# Antibody variants against acidic phospholipase A2 5

Our target is acidic phospholipase A2 5 from Naja sagittifera: NTYQFRNMIQCTVPSRSWWDFADYGCYCGCGSGTPVDDLDRCCQVHCNCYRQAGEISGCRPKFKTYTYECSGGTLTCKGDNNACAASSCDCDRLAAICFAGAPYNDNNYNIDLKARCN

Our starting Fv has a heavy chain (HC) and a light chain (LC), each numbered sequentially: VH: QVQLQQSGPRLVRPSQTLSLTCAISGDSVSKAQKIWSWIRQSPSRGLEWLGRTYKLKTWYDDYAVSVKSRITVNPDTSRNQFTLQLNSVTPEDTALYYCARSEHTPGRQSNIFDYWGQGTLVTVSS VL: QSALTQPASVSGSPGQSITISCTGTSSDVRLFNYVSWYQQHPDKAPKVLLYEVTKRPSGVSSRFSGSKSGNTASLTISGLQAEDQADYHCSSEVNEISTVFGGGTKLTVL

However believable, the structures and binding effects here are computed predictions, not measurements.

## Trial 1: HC L56A

We begin with HC L56A, which is predicted to be very harmful. The leucine rests against the target's Trp19, Ala22 and Asp23; with alanine, no reliable pose emerges. Presumably a methyl group covers too little of this patch.

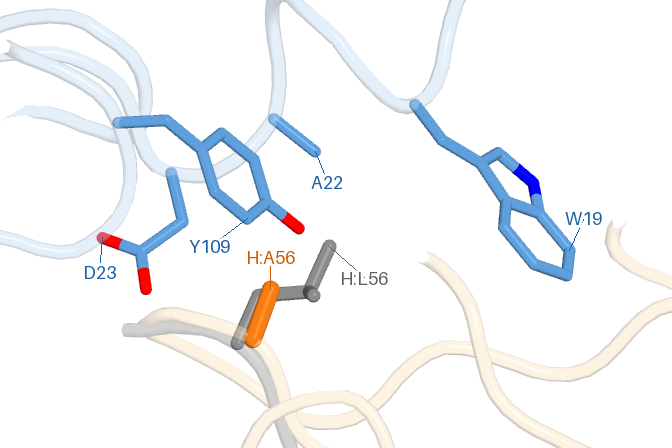
HC L56A near target Trp19, Ala22 and Asp23, with the old side chain gray, the new one orange and target residues blue. In every panel, a dashed line is a polar contact in that particular model; a bond that most other predictions lack is treated as absent in the text.

## Trial 2: LC E96G

LC E96G is predicted to be very helpful. Glutamate touches and hydrogen-bonds to target Ser17 and Trp18, whereas glycine bonds through its backbone to target Arg6 and Asn7. Neighboring LC Asn95 also gains a backbone bond to that asparagine. A small residue may let the loop settle against the helix. We carry this swap forward.

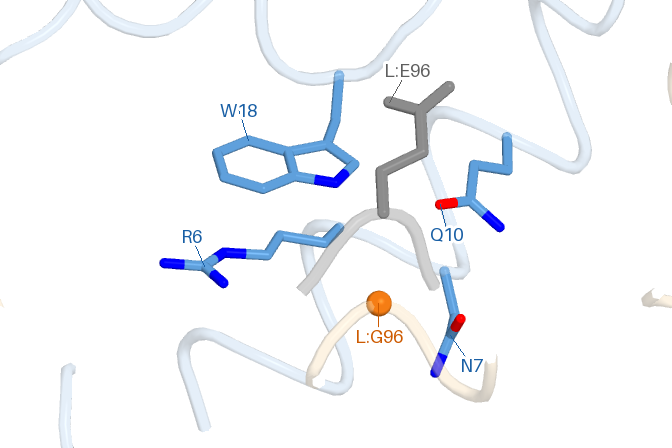
LC E96G near target Arg6, Asn7 and Trp18, with the old binder overlaid on the new pose.

## Trial 3: HC H104F

Against the best design so far, HC H104F is predicted to do great harm. Histidine contacts target Trp19 and Tyr109 while hydrogen-bonding to Asp20. Phenylalanine keeps a ring but cannot make that bond, which may be why it yields no convincing pose.

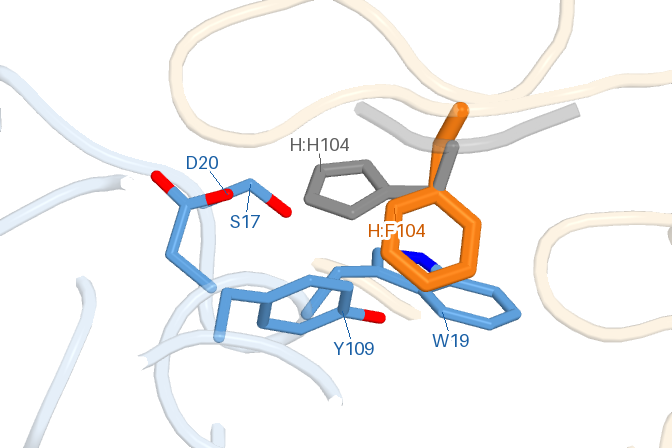
HC H104F near target Trp19, Asp20 and Tyr109.

## Trial 4: HC H104K/P106H

Next comes HC H104K/P106H, predicted to be strongly harmful. Along with the histidine, it replaces a proline lying against target Tyr104, Asp106 and Tyr109. We get no dependable pose and cannot divide the blame.

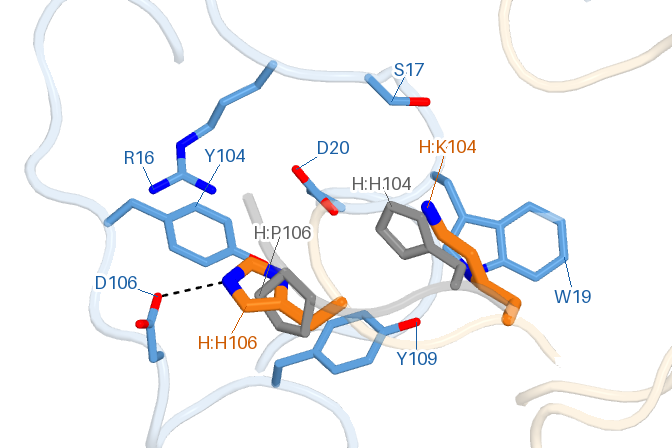
HC H104K/P106H near target Trp19, Asp20, Tyr104 and Tyr109.

## Trial 5: HC Q109E/LC G96Y

For HC Q109E/LC G96Y, the prediction is severe harm. Beforehand, the glutamine only grazes target Pro14, Ser15 and Ser17, while the glycine bonds to Arg6 and Asn7. Tyrosine might crowd that spot, but the new pose is too uncertain to tell.

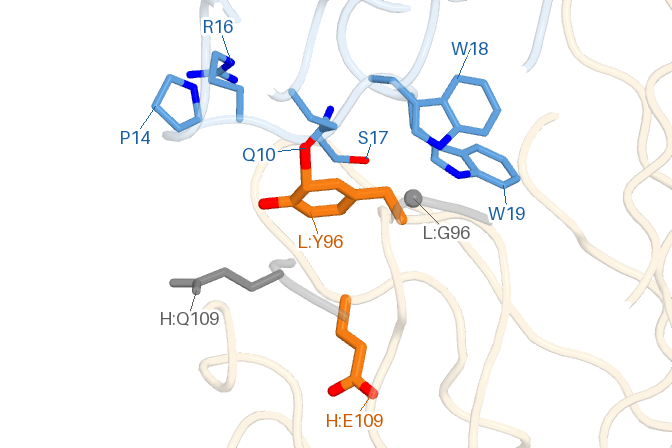
HC Q109E/LC G96Y near target Pro14, Ser17 and Trp18, with the old binder overlaid on the new pose.

## Trial 6: HC L56A/LC F32G

HC L56A/LC F32G is predicted to be very harmful. Alanine still reaches target Ala22 but not Asp23, and glycine gives up the phenylalanine's packing against target Gln10 and Pro14. The pose shifts, and HC Tyr54 loses its hydrogen bond to target Arg6. Either truncation could contribute.

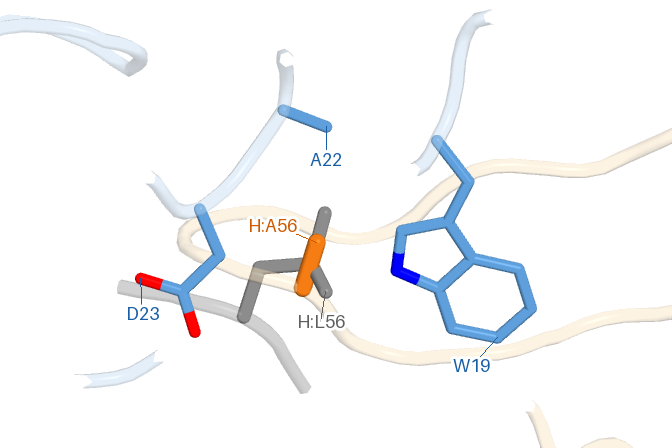
HC L56A near target Trp19, Ala22 and Asp23.

## Trial 7: HC Y60E/LC G96A

Now take HC Y60E/LC G96A, which is predicted to be helpful. Where tyrosine merely brushes target Lys62, glutamate forms a salt bridge. Alanine keeps the backbone bond to target Arg6 and adds packing there, though the bond to Asn7 goes. Charge pairing, a snugger fit or both could explain the gain. Both swaps stay.

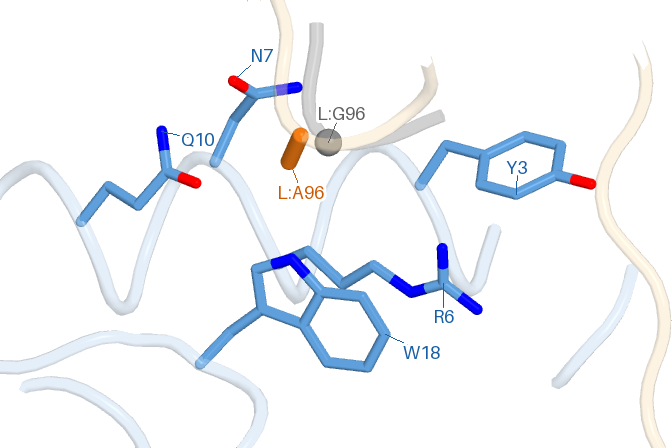
LC G96A near target Arg6 and Asn7.

## Trial 8: HC P106M/LC A96Y

HC P106M/LC A96Y is predicted to be highly harmful. Methionine keeps the proline's partners and adds target Asp20. Tyrosine leaves target Arg6 for Gln10, Ser17, Trp18 and Trp19. Meanwhile HC Gln33, Arg52 and Leu56 lose packing on target Tyr109, Trp19 and Ala22, respectively, so the new contacts seem to come at the expense of the wider fit.

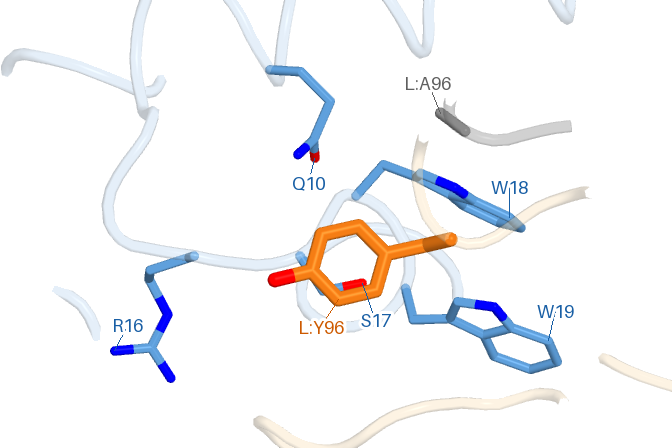
LC A96Y near target Gln10, Ser17, Trp18 and Trp19, with the old binder overlaid on the new pose.

## Trial 9: HC R108Q

HC R108Q is predicted to be harmless, with no real gain. Both side chains only skim target Ser17 and Asp20, suggesting that the charge matters little here. We keep arginine.

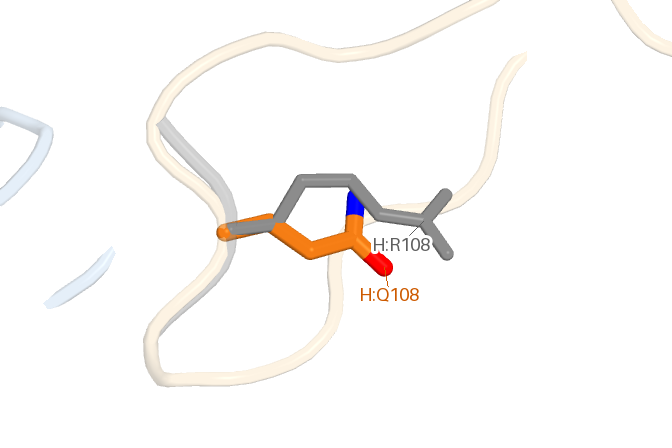
HC R108Q, with no target residue near enough to draw.

## Trial 10: LC E93Y

The swap LC E93Y is predicted to be harmful. Glutamate hydrogen-bonds to target Trp18, while tyrosine hardly reaches Trp19. The salt bridge from HC Glu60 and the backbone bond from LC Ala96 also disappear, so LC Glu93 may help align the interface.

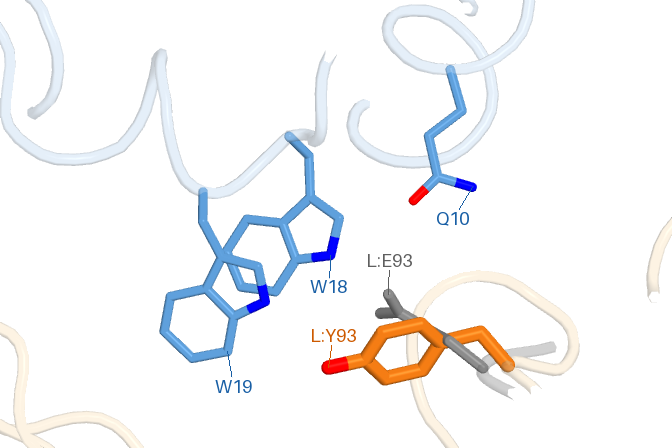
LC E93Y near target Gln10, Trp18 and Trp19.

## Trial 11: HC K57S/N111L

Together, HC K57S/N111L are predicted to be neutral. Serine surrenders the lysine's salt bridge to target Asp23 and its bonds to the backbone of Gly25 and Cys28. Leucine, however, packs against target Trp19, which asparagine scarcely touches, and HC Gln33 gains bonds to target Asp23 and Tyr109. Losses and gains may cancel; neither swap is kept.

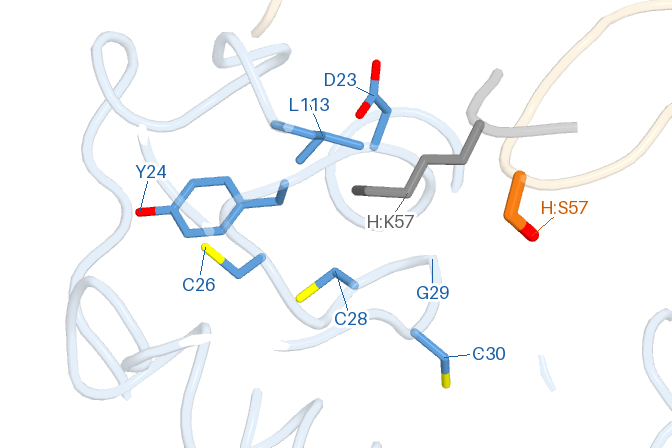
HC K57S near target Asp23, Cys28, Gly29 and Leu113.

## Trial 12: HC R108K/N111I

HC R108K/N111I is predicted to make little difference. Lysine, like arginine, stays at the fringe of target Ser17 and Asp20. Isoleucine adds packing against target Trp19, but that extra contact brings no evident benefit. The best design so far stands.

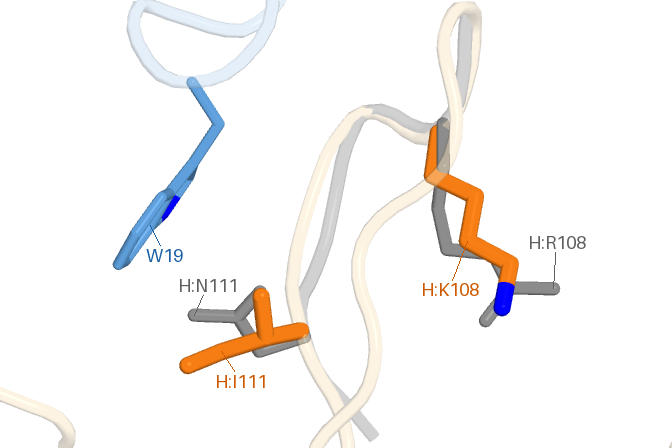
HC R108K/N111I near target Trp19.

## Trial 13: HC K57R/N111L

HC K57R/N111L is predicted to be slightly helpful. Arginine preserves the salt bridge to target Asp23 and the bond to Gly25's backbone, and trades the backbone of Cys28 for those of Cys26 and Gly29. Leucine again meets target Trp19.

This variant differs from trial 11 only at HC 57, so arginine edges out serine, plausibly because its long, branched cation can reach several backbone carbonyls. Its advantage over lysine is not isolated. We carry both swaps forward.

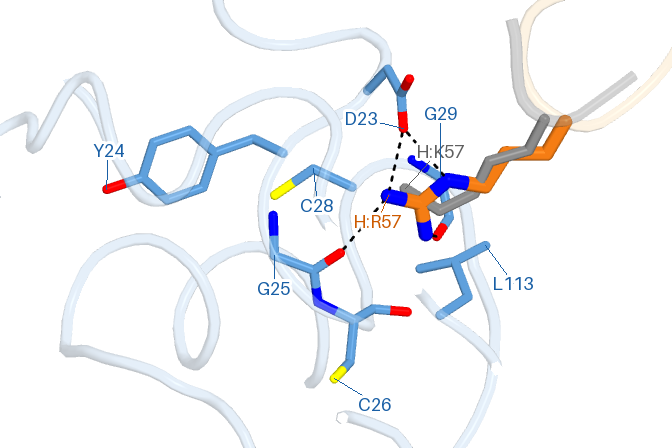
HC K57R near target Asp23, Gly25, Cys26 and Gly29.

## Trial 14: HC Q33Y/Y54M

The pair HC Q33Y/Y54M is predicted to be harmless but no better. Tyrosine retains the glutamine's contact with target Tyr109, and adds packing and bonds to the backbone at Trp19 and Asp23. Methionine still touches target Trp19 but forfeits the hydrogen bond to Arg6. It looks like an even trade, and we keep neither.

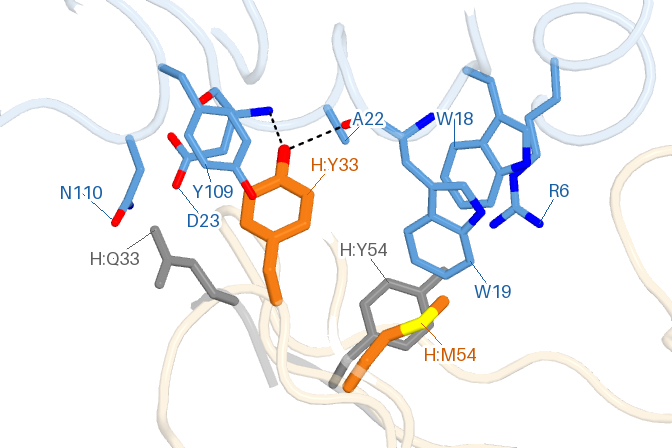
HC Q33Y/Y54M near target Arg6, Trp19, Asp23 and Tyr109.

## Trial 15: HC L56R/LC N95T

With HC L56R/LC N95T, the predicted effect is harmful. Arginine extends the leucine's contact with target Ala22 to Trp19 and Asp23, and threonine preserves the backbone bond to target Asn7. Those contacts do not explain the decline. It may reflect losses elsewhere, such as LC Phe32 leaving target Gln10 and Pro14.

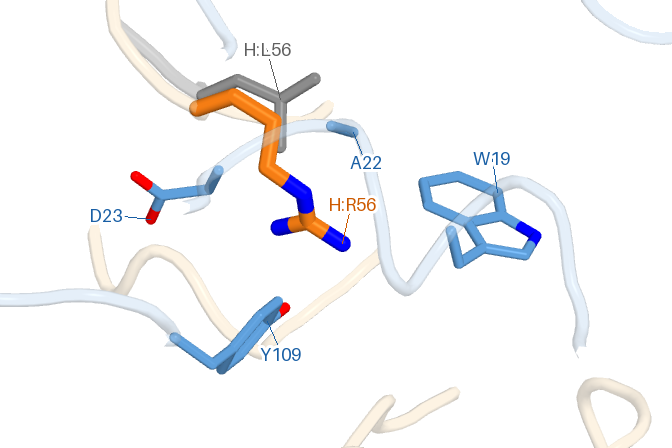
HC L56R near target Trp19, Ala22 and Asp23.

## Trial 16: HC H104M/L111S

HC H104M/L111S is predicted to be very harmful. Methionine touches target Trp18 and Trp19 but lacks the histidine's bond to Asp20 and contact with Tyr109. Serine scarcely reaches target Trp19, and HC Ile35, Arg52 and Tyr54 lose their packing against it too. The cluster around this tryptophan appears to unravel.

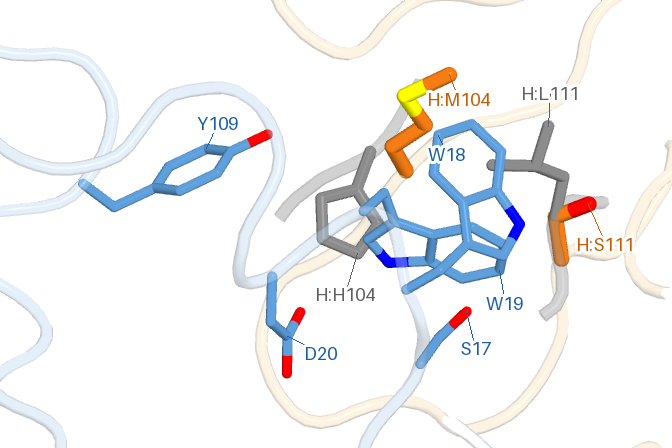
HC H104M/L111S near target Trp18, Trp19, Asp20 and Tyr109.

## HC K57R/Y60E/N111L with LC E96A

The best design overall comes from trial 13, and it is predicted to bind far better than the start.

Here is its sequence: VH: QVQLQQSGPRLVRPSQTLSLTCAISGDSVSKAQKIWSWIRQSPSRGLEWLGRTYKLRTWEDDYAVSVKSRITVNPDTSRNQFTLQLNSVTPEDTALYYCARSEHTPGRQSLIFDYWGQGTLVTVSS VL: QSALTQPASVSGSPGQSITISCTGTSSDVRLFNYVSWYQQHPDKAPKVLLYEVTKRPSGVSSRFSGSKSGNTASLTISGLQAEDQADYHCSSEVNAISTVFGGGTKLTVL

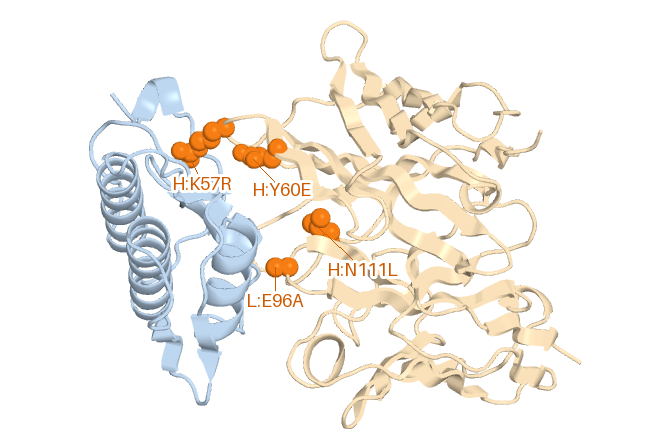
The whole final complex, with the target pale blue, the binder pale orange and side chains that differ from the start as orange spheres.

So what does this target want? The predictions favor surrounding its Trp19 with packing partners, here HC Ile35, Arg52, Tyr54, His104 and Leu111. HC 104 does best as histidine, which also hydrogen-bonds to target Asp20, and HC 56 prefers leucine to alanine beside target Ala22.

They also favor matched charges: HC Arg57 with target Asp23, and HC Glu60 with target Lys62, although each arrives alongside another swap. HC Asp62 pairs with target Arg6, but is never varied. On the light chain, they favor glycine or alanine at LC 96, with its backbone against target Arg6, and glutamate over tyrosine at LC 93.

What they argue against is bulk at LC 96, replacing HC His104, and trimming HC Leu56. Changes to HC Pro106 and LC Phe32 deserve caution, though the evidence comes only from paired swaps. And they discourage adding contacts at one position at the cost of those that seat the rest of the binder.